# Mutating a minibinder against a Patescibacteria NYN domain

The target was an NYN domain-containing protein from the Patescibacteria group, and the binder was a helical miniprotein of 65 residues.

Target sequence: MINATNKKMEKNTKPAKFVCYAFIDAANLFYGGEKSLGWSIDYKKLLIYLKEKFKVKKAFYYAGVELNGFPYSIIDSKPIDLYKLLSFHNKKLSTKLSEAKLLISQKHIQRIKFYRKLEKFGYMMRLKPTKIYWENEKPIKKANCDVDMTFDLMRYMEQYSQAVILSGDGDFAVVIKYLMSKGRKIHILARSERTAKEIKQLAAERFMDFNYLRERLKYEK

Starting binder: MDDEDLSEAEQRRRFVRIIVRIFKEERGKPDFEKLFAAASKASMSRFGISRATFEKDFRKELAKM

Co-folded model of the target and the binder:
């Protein structure tokens, strides 16, 4: 006769220690937040909010960055050096540029300075070179940062018990469902109108619309 | 040990082992195909390897377990 007490199956492994990571889809925040909300997110206040509300230990920020000739090998797997990248673009300003190229360079410099500020606030930057595709004579810029974010969600899953995902992109649904099946608690912060139905259903009471956070997160000036 | 401290080859092998573990846990479940597709895309993006190479590495690692 088999002793049932010795054959007890493990149902679910709960983390012994609370650890929360935040995963931030910058493109989703920009297009779903600032343009359509009528207010700009203060990313210093956002980090403070994440730490206070969720006790976030690490906050990863996923965004595209323009290299525009700066040497970088994706196979190297090293973070893009923002100081060197900024210096590279500043050197371009001292060359003879058309007005259009000058404006483009200044825009890249401002974006890089913004990323350096986020890094100083304590965000862990996950920057990926943007690629330009030409469709119907218009450039379309893509970085596909959702792929890199999915990779990190999976490879770090033994290091967190909870995650805050700042994205409503339905491409995350399959990884979120898997993580939940492994006992991870998943919170979603996104724009409700720009959030996939499946994401809202998976998150349920753990979904929060950014609109409700205006007074907490609004950038003053 | 943090994954970022490993060589790229070791990071690739470690990721494949994670996916094999998921396969064993999710065998026959409808969501695994989507997870595998996502893992293949992530491997291509992160390591620059083709889907065929990822599948070959997956089968090789699965045969060891």
């Amino acid at each position: 006769m088999i002793n049932a007490t010795n054959k007890k199956m493990e149902k679910n492994t709960k983390p012994a220690k609370f650890v929360c990571y935040a995963f931030i889809d910058a493109a989703n925040l920009f297009y779903g937040g600032e343009k359509s909300l009528g207010w700009s997110i203060d990313y210093k206040k956002l980090l403070i909010y994440l730490k206070e509300k969720f006790k976030v230990k690490k906050a990863f920020y996923y965004a595209g960055v323009e290299l525009n000739g700066f040497p970088y090998s994706i196979i190297d797997s090293k973070p893009i050096d923002l100081y060197k990248l900024l210096s590279f673009h500043n050197k371009k300003l001292s060359t003879k540029l058309s007005e259009a190229k000058l404006l483009i360079s200044q825009k890249h410099i401002q974006r890089i300075k913004f990323y350096r500020k986020l890094e100083k606030f304590g965000y862990m930057m996950r920057l990926k070179p943007t690629k330009i595709y030409w469709e119907n004579e218009k450039p379309i810029k893509k970085a596909n940062c959702d792929v890199d974010m999915t990779f990190d969600l999976m490879r770090y899953m033994e290091q967190y018990s909870q995650a805050v995902i700042l994205s409503g992109d339905g491409d995350f649904a399959v990884v979120i469902k898997y993580l939940m099946s492994k006992g991870r608690k998943i919170h979603i912060l996104a724009r409700s109108e720009r959030t996939a139905k499946e994401i809202k259903q998976l998150a349920a009471e753990r979904f929060m619309d950014f609109n409700y956070l205006r007074e907490r997160l609004k950038y003053e000036k | 040990m943090d994954d970022e401290d490993l060589s790229e080859a070791e990071q690739r092998r470690r990721f494949v082992r994670i996916i094999v573990r998921i396969f064993k846990e999710e065998r026959g479940k409808p969501d695994f195909e989507k997870l595998f597709a996502a893992a293949s895309k992530a491997s291509m993006s992160r390591f620059g390897i083709s889907r065929a190479t990822f599948e070959k590495d997956f089968r090789k690692e699965l045969a060891k377990m």

The target's site was mostly helical. It had a nonpolar stretch formed by Val147, Phe151, Met154, Val174 and Tyr178, bordered by charged residues such as Arg126, Arg155, Glu158, Lys177 and Lys182. The binder's first two helices and its acidic N-terminal loop lay against this surface.

Every structure and binding effect described here was calculated, not measured. Each mutant was built on the best design so far, called the baseline, and compared with it.

## 1. F15Y and E25W

In the binder's first helix, Phe15 packed against the target's Phe151 and Met154, while Glu25 hydrogen-bonded to its Tyr178 and formed a salt bridge with its Lys182. Replacing both gave a predicted gain, and this mutant became the baseline.

Tyr15 kept the old ring's partners and also reached target Arg155. Trp25 made no lasting contact. Elsewhere, binder Ile18 settled against target Met154 and binder Ala42 against target Thr150. The extra packing may have outweighed the lost polar bonds, though neither mutation was tested alone.

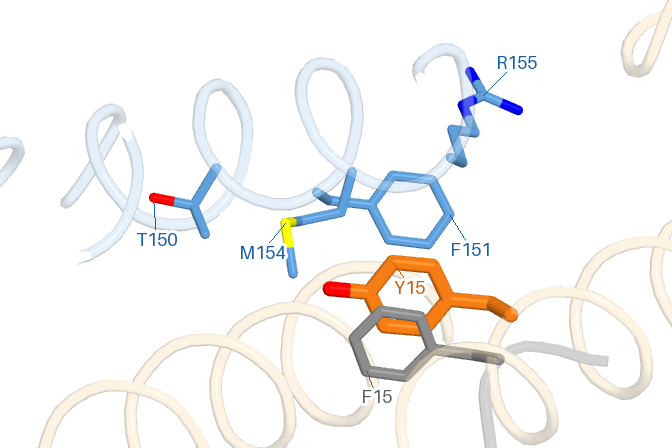
F15Y near target Thr150, Phe151, Met154 and Arg155, with the old side chain in gray, the new one in orange and target residues in blue. Throughout, dashed lines are the polar contacts of just the one model drawn; the discussion ignores those that don't recur across predictions.

## 2. G48N

Gly48, in the loop after the binder's second helix, had no regular contact with the target. With asparagine there, the modelled interaction got stronger, and G48N was carried forward.

Asn48 packed against target Ile74. Glycine has no side chain to offer, so the likely benefit was a new contact at the edge of the site.

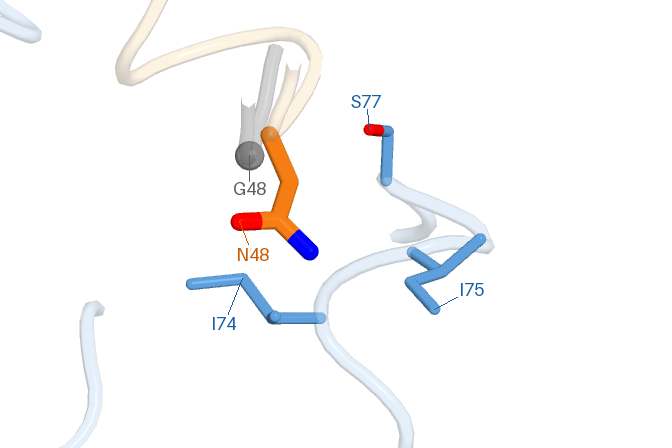
G48N beside target Ile74, Ile75 and Ser77.

## 3. Y15W and R21S

The binder's Tyr15 rested on target Phe151, Met154 and Arg155, and its Arg21 only grazed target Thr13 and Glu158. This pair of mutations was strongly disfavored by the calculation and was dropped.

The binder could no longer be placed reliably. Tryptophan may have been too bulky for a space that held a single ring, but serine also removed a positive charge and tends to weaken helices.

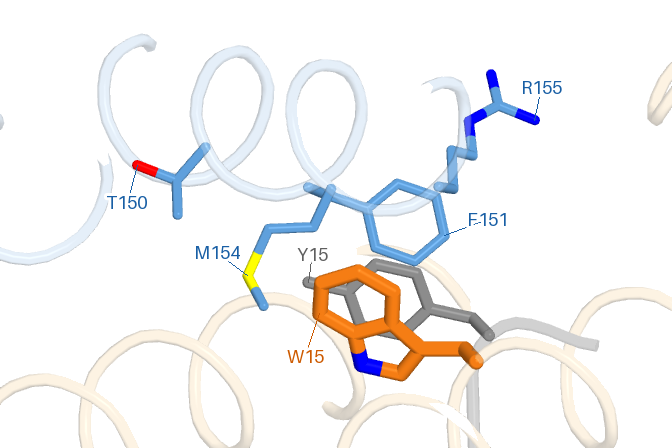
Y15W with target Thr150, Phe151, Met154 and Arg155.

## 4. Y15F and R27K

Here Tyr15, still against target Phe151, Met154 and Arg155, returned to phenylalanine. Arg27, a binder loop residue with no stable target contact, became lysine. The result was a large predicted gain and a new baseline.

Phe15 touched the same residues as tyrosine had, Lys27 stayed off the target, and binder Ala39 now packed on target Met154. Shedding a hydroxyl could suit such nonpolar surroundings, but the contacts did not explain a gain this large or show which mutation caused it.

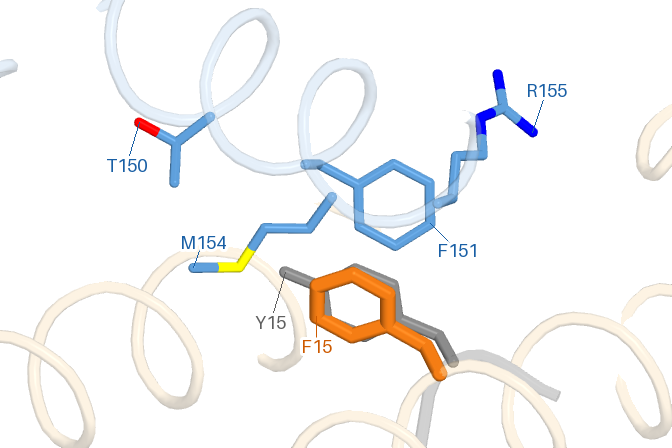
Y15F among target Thr150, Phe151, Met154 and Arg155.

## 5. E8W, K34A and K60E

The binder's Glu8 hydrogen-bonded to target Ser77, its Lys34 leaned on target Val174, and its Lys60, in the third helix, had no steady partner on the target. The triple mutant scored below the baseline and was set aside.

Trp8 packed on target Ile75, Ala34 still touched Val174, and Glu60 made no contact. Binder Asp2 lost its salt bridge to target Lys58. The new aromatic packing perhaps failed to repay the missing polar interactions.

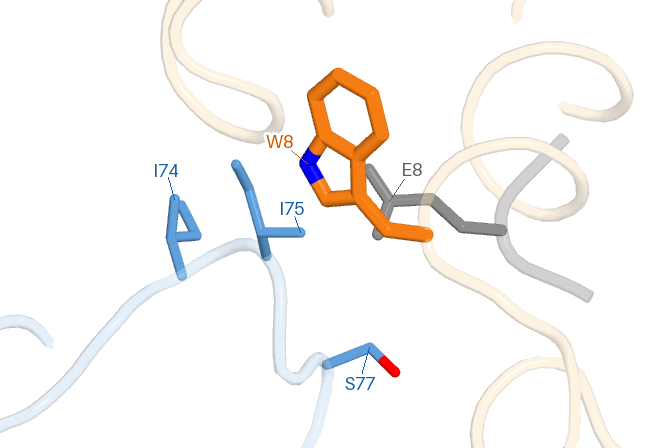
E8W near target Ile74, Ile75 and Ser77.

## 6. R14N, I19V and W25E

All three positions lay in the binder's first helix. Arg14 and Ile19 had no lasting target contacts, and Trp25 just brushed target Lys182. The mutant was more likely to bind, by the model, and took over as the baseline.

Glu25 recovered its salt bridge with Lys182, while Asn14 and Val19 stayed off the target. Binder Gln11 gained a hydrogen bond to target Arg155, and binder Ile18 and Ile22 gained packing on target Met154. Restoring an acid opposite a lysine plausibly helped, although the other mutations may have adjusted how the helix sat.

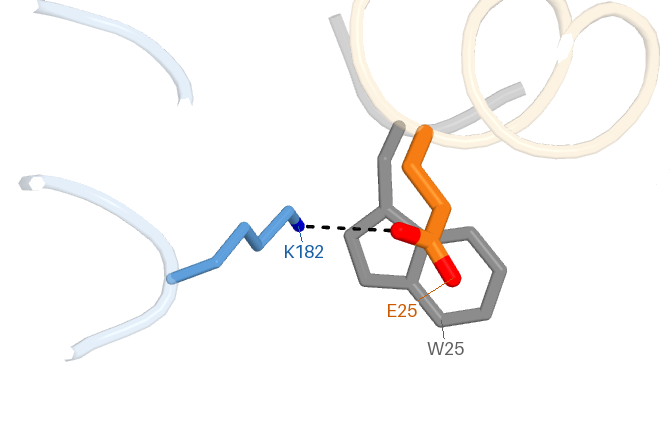
W25E opposite target Lys182.

## 7. D2E, D3T and A38G

In the binder's N-terminal loop, Asp2 paired with target Lys58, and Asp3 packed and formed a salt bridge with target Arg155. Ala38, in the second helix, lightly touched target Thr150, Val174 and Val175. The modelled interaction got much weaker, so the baseline stood.

None of the new residues held a target contact, and binder Gln11 lost its hydrogen bond to Arg155. The loop had apparently loosened, and a flexible glycine may also have destabilized the second helix.

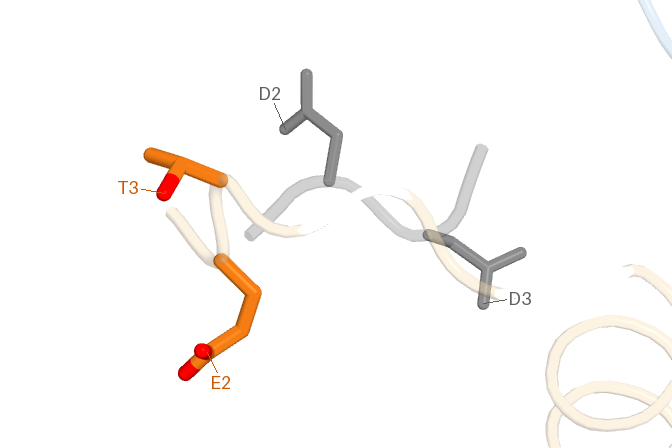
D3T and D2E, with the old binder overlaid on the new pose and no target residue near enough to draw.

## 8. F47L

Phe47, at the end of the binder's second helix, packed against target Phe151. Swapping it for leucine produced a large predicted loss, and the phenylalanine stayed.

Leu47 did not keep hold of the target. Distant interactions went too, including binder Asp2 with target Lys58 and binder Glu4 with target Tyr156. Since leucine is also hydrophobic, this single mutation suggested that the ring's reach and flat shape mattered, perhaps by setting the position of the whole binder.

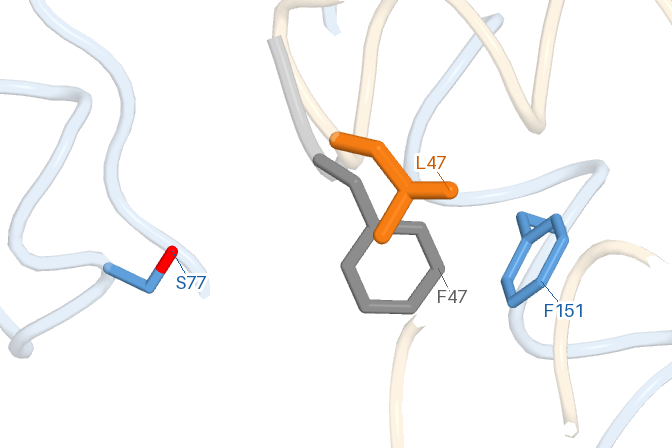
F47L with target Ser77 and Phe151.

## 9. L35R and A39Q

On the binder's second helix, Leu35 lay against target Val174 and Tyr178, and Ala39 against target Met154. The double mutant scored far below the baseline and was discarded.

No trustworthy pose emerged. Both mutations put polar groups against a nonpolar surface, where they would probably give up water without finding good partners. Arginine also brought positive charge toward a lysine-bearing target helix.

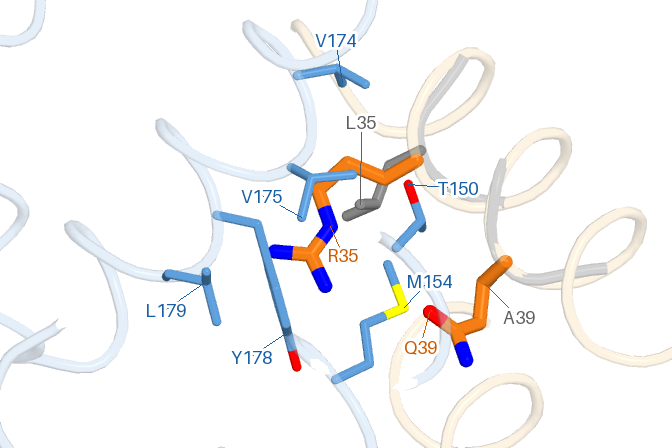
L35R and A39Q overlaid on the baseline's pose, with target Thr150, Met154, Val174, Val175, Tyr178 and Leu179.

## 10. R46T and N48G

Binder Arg46 packed on target Phe151, and binder Asn48 on target Ile74. Changing both left the design much less likely to bind, by the model, and neither mutation was kept.

Thr46 still touched Phe151, but Gly48 lost Ile74. That undid the predicted gain of mutant 2 and probably explained part of the drop. Threonine, whose branched side chain fits helices poorly, may have added to it.

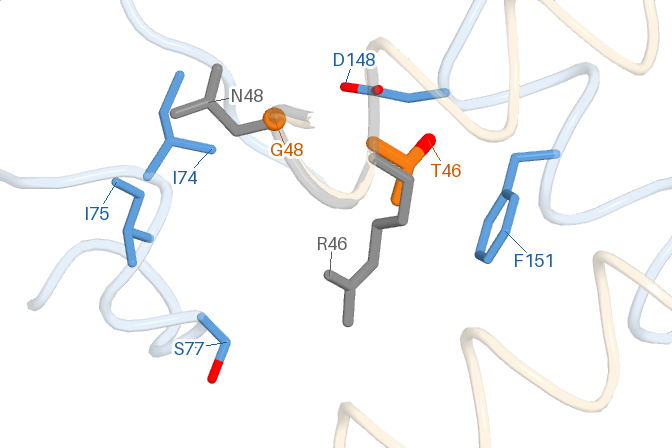
R46T and N48G near target Ile74, Ile75, Ser77, Asp148 and Phe151.

## 11. I18S, E26D and A38E

The binder's Ile18 packed on target Met154 and Arg155. Its Glu26 lay against target Tyr178 and paired with Lys182, and its Ala38 skimmed target Thr150, Val174 and Val175. The calculation strongly disfavored this mutant, which went no further.

Its placement on the target was too uncertain to read contacts from. Serine removed hydrophobic bulk, aspartate shortened an acid's reach, and glutamate put a charge near valines. Any of these could have been responsible.

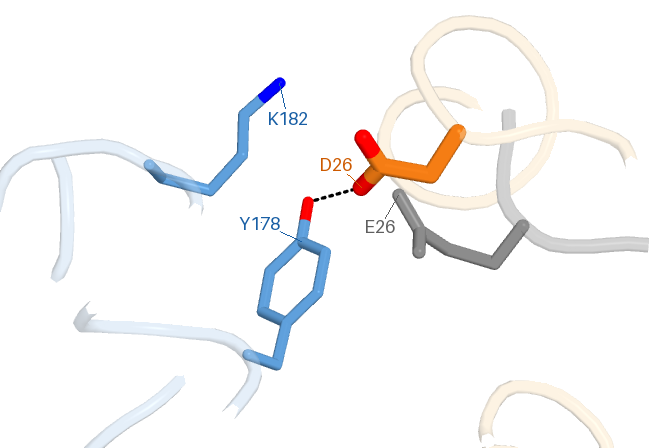
E26D beside target Tyr178 and Lys182.

## 12. A39L and S40A

Binder Ala39 touched target Met154, while neighboring Ser40 had no consistent target contact. The mutant scored about level with the baseline, which was retained.

Leu39 still packed on Met154, and Ala40 stayed clear of the target. Binder Leu35 picked up target Val175, but binder Asp3, Phe15 and Ile18 lost packing on target Arg155. There seemed to be room for a larger nonpolar residue at position 39, with no net benefit in this pairing.

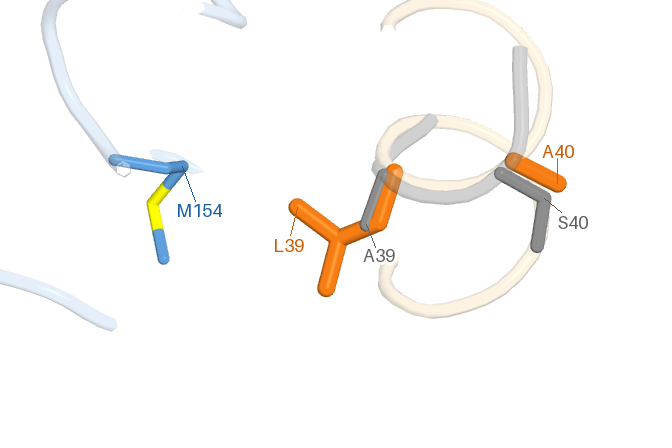
A39L and S40A with target Met154.

## 13. D3P and R46A

Binder Asp3 packed and paired with target Arg155, and binder Arg46 rested on target Phe151. The modelled interaction was essentially unchanged, and the baseline remained.

Pro3 lay against target Arg155, Tyr156 and Gln159, and the backbone of binder Met1 hydrogen-bonded to Gln159. This may have compensated for the lost salt bridge. Ala46 still touched Phe151, suggesting that the long arginine was dispensable.

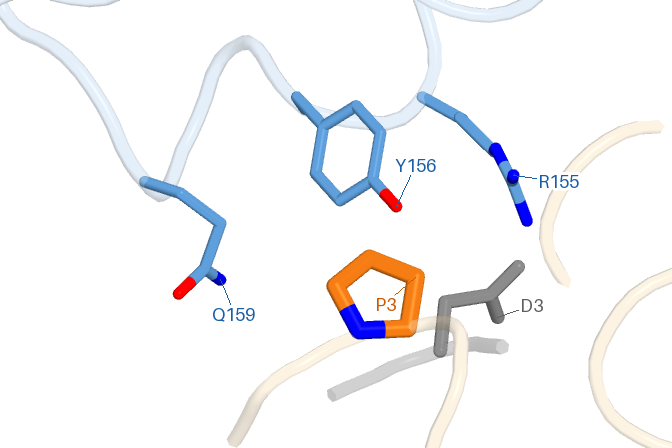
D3P with target Arg155, Tyr156 and Gln159.

## 14. E26W

Glu26, in the binder's first helix, packed on target Tyr178 and formed a salt bridge with Lys182. Tryptophan brought neither a clear predicted gain nor a loss, and was not adopted.

Trp26 lay against target Lys177 and Tyr178, while binder Gln11 and Ile18 lost contacts with target Arg155. The added packing appeared to roughly balance what was given up.

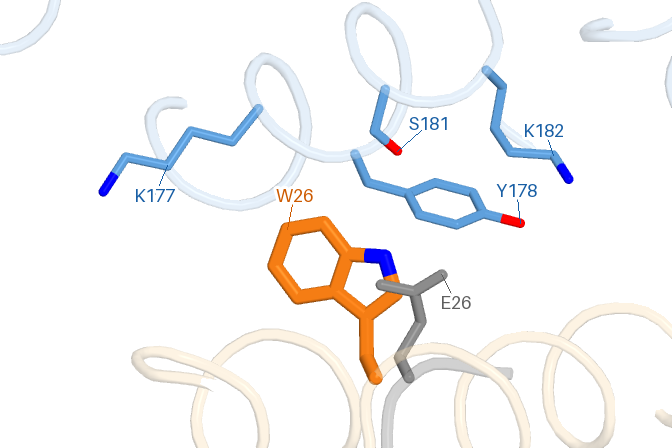
E26W near target Lys177, Tyr178, Ser181 and Lys182.

## 15. K34L

Lys34, in the binder's second helix, leaned on target Val174. The leucine mutant was about as likely to bind, by the model, so lysine stayed.

Leu34 packed on the same valine. Lysine's hydrocarbon stem had probably been supplying all the nonpolar contact this spot could use.

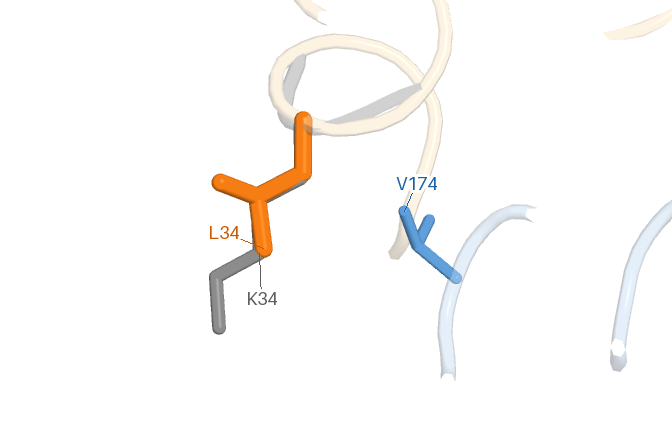
K34L next to target Val174.

## 16. D3S, I22E and R46L

The binder's Asp3 paired with target Arg155, its Ile22 packed on target Met154 and Tyr178, and its Arg46 touched target Phe151. Together the mutations caused a large predicted loss and were not carried forward.

The model found no dependable pose. Positions 3 and 46 had tolerated other substitutions in mutant 13, so suspicion fell mainly on Glu22, a charge introduced into hydrophobic packing, though it was not tested alone.

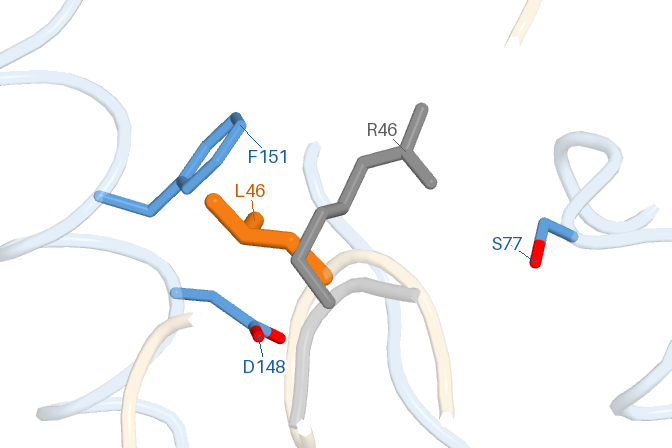
R46L overlaid on the baseline's pose, with target Ser77, Asp148 and Phe151.

## 17. I22T

Binder Ile22 spanned target Met154 and Tyr178. Threonine, similarly branched but smaller and polar, was disfavored by the calculation, and isoleucine was kept.

Thr22 packed on Tyr178 and hydrogen-bonded to it, but no longer reached Met154. The new bond seemingly could not replace the lost nonpolar contact, consistent with the suspicion about glutamate here.

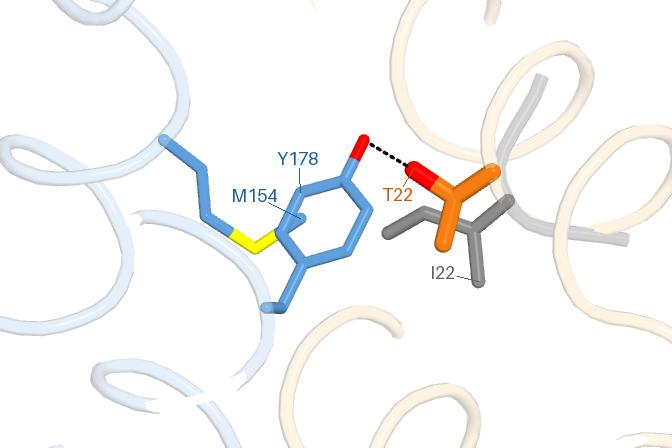
I22T with target Met154 and Tyr178.

## What the predictions favor

The best design was mutant 6. It differed from the start by R14N, I19V, R27K and G48N, scored far above it, and had a confidently predicted interface.

Final binder: MDDEDLSEAEQRRNFVRIVVRIFKEEKGKPDFEKLFAAASKASMSRFNISRATFEKDFRKELAKM

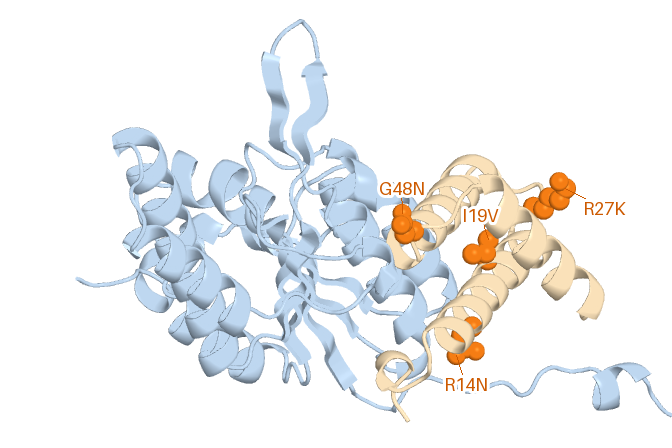
The final complex, with the target in pale blue, the binder in pale orange and side chains that differ from the start as orange spheres.

The predictions favored a nonpolar center on the binder. Phe15 and Phe47 met target Phe151, while Ile18, Ile22, Leu35 and Ala39 covered the stretch from target Met154 to Val174 and Tyr178. Single mutations gave the clearest support to an aromatic ring at binder position 47, a hydrophobic side chain at 22, and asparagine at 48 to reach target Ile74.

Around that center, the best design placed acids opposite the target's basic residues: binder Asp2 at Lys58, Asp3 and Glu4 at Arg155, Asp31 at Lys177, and Glu25 and Glu26 at Lys182. Binder positions 3, 26, 34 and 46 accepted some alternatives that preserved packing.

The main things to avoid were leucine at binder position 47 and polar or charged residues in the center. Tryptophan at 15 and glycine or glutamate at 38 also accompanied large predicted losses, though always alongside other mutations.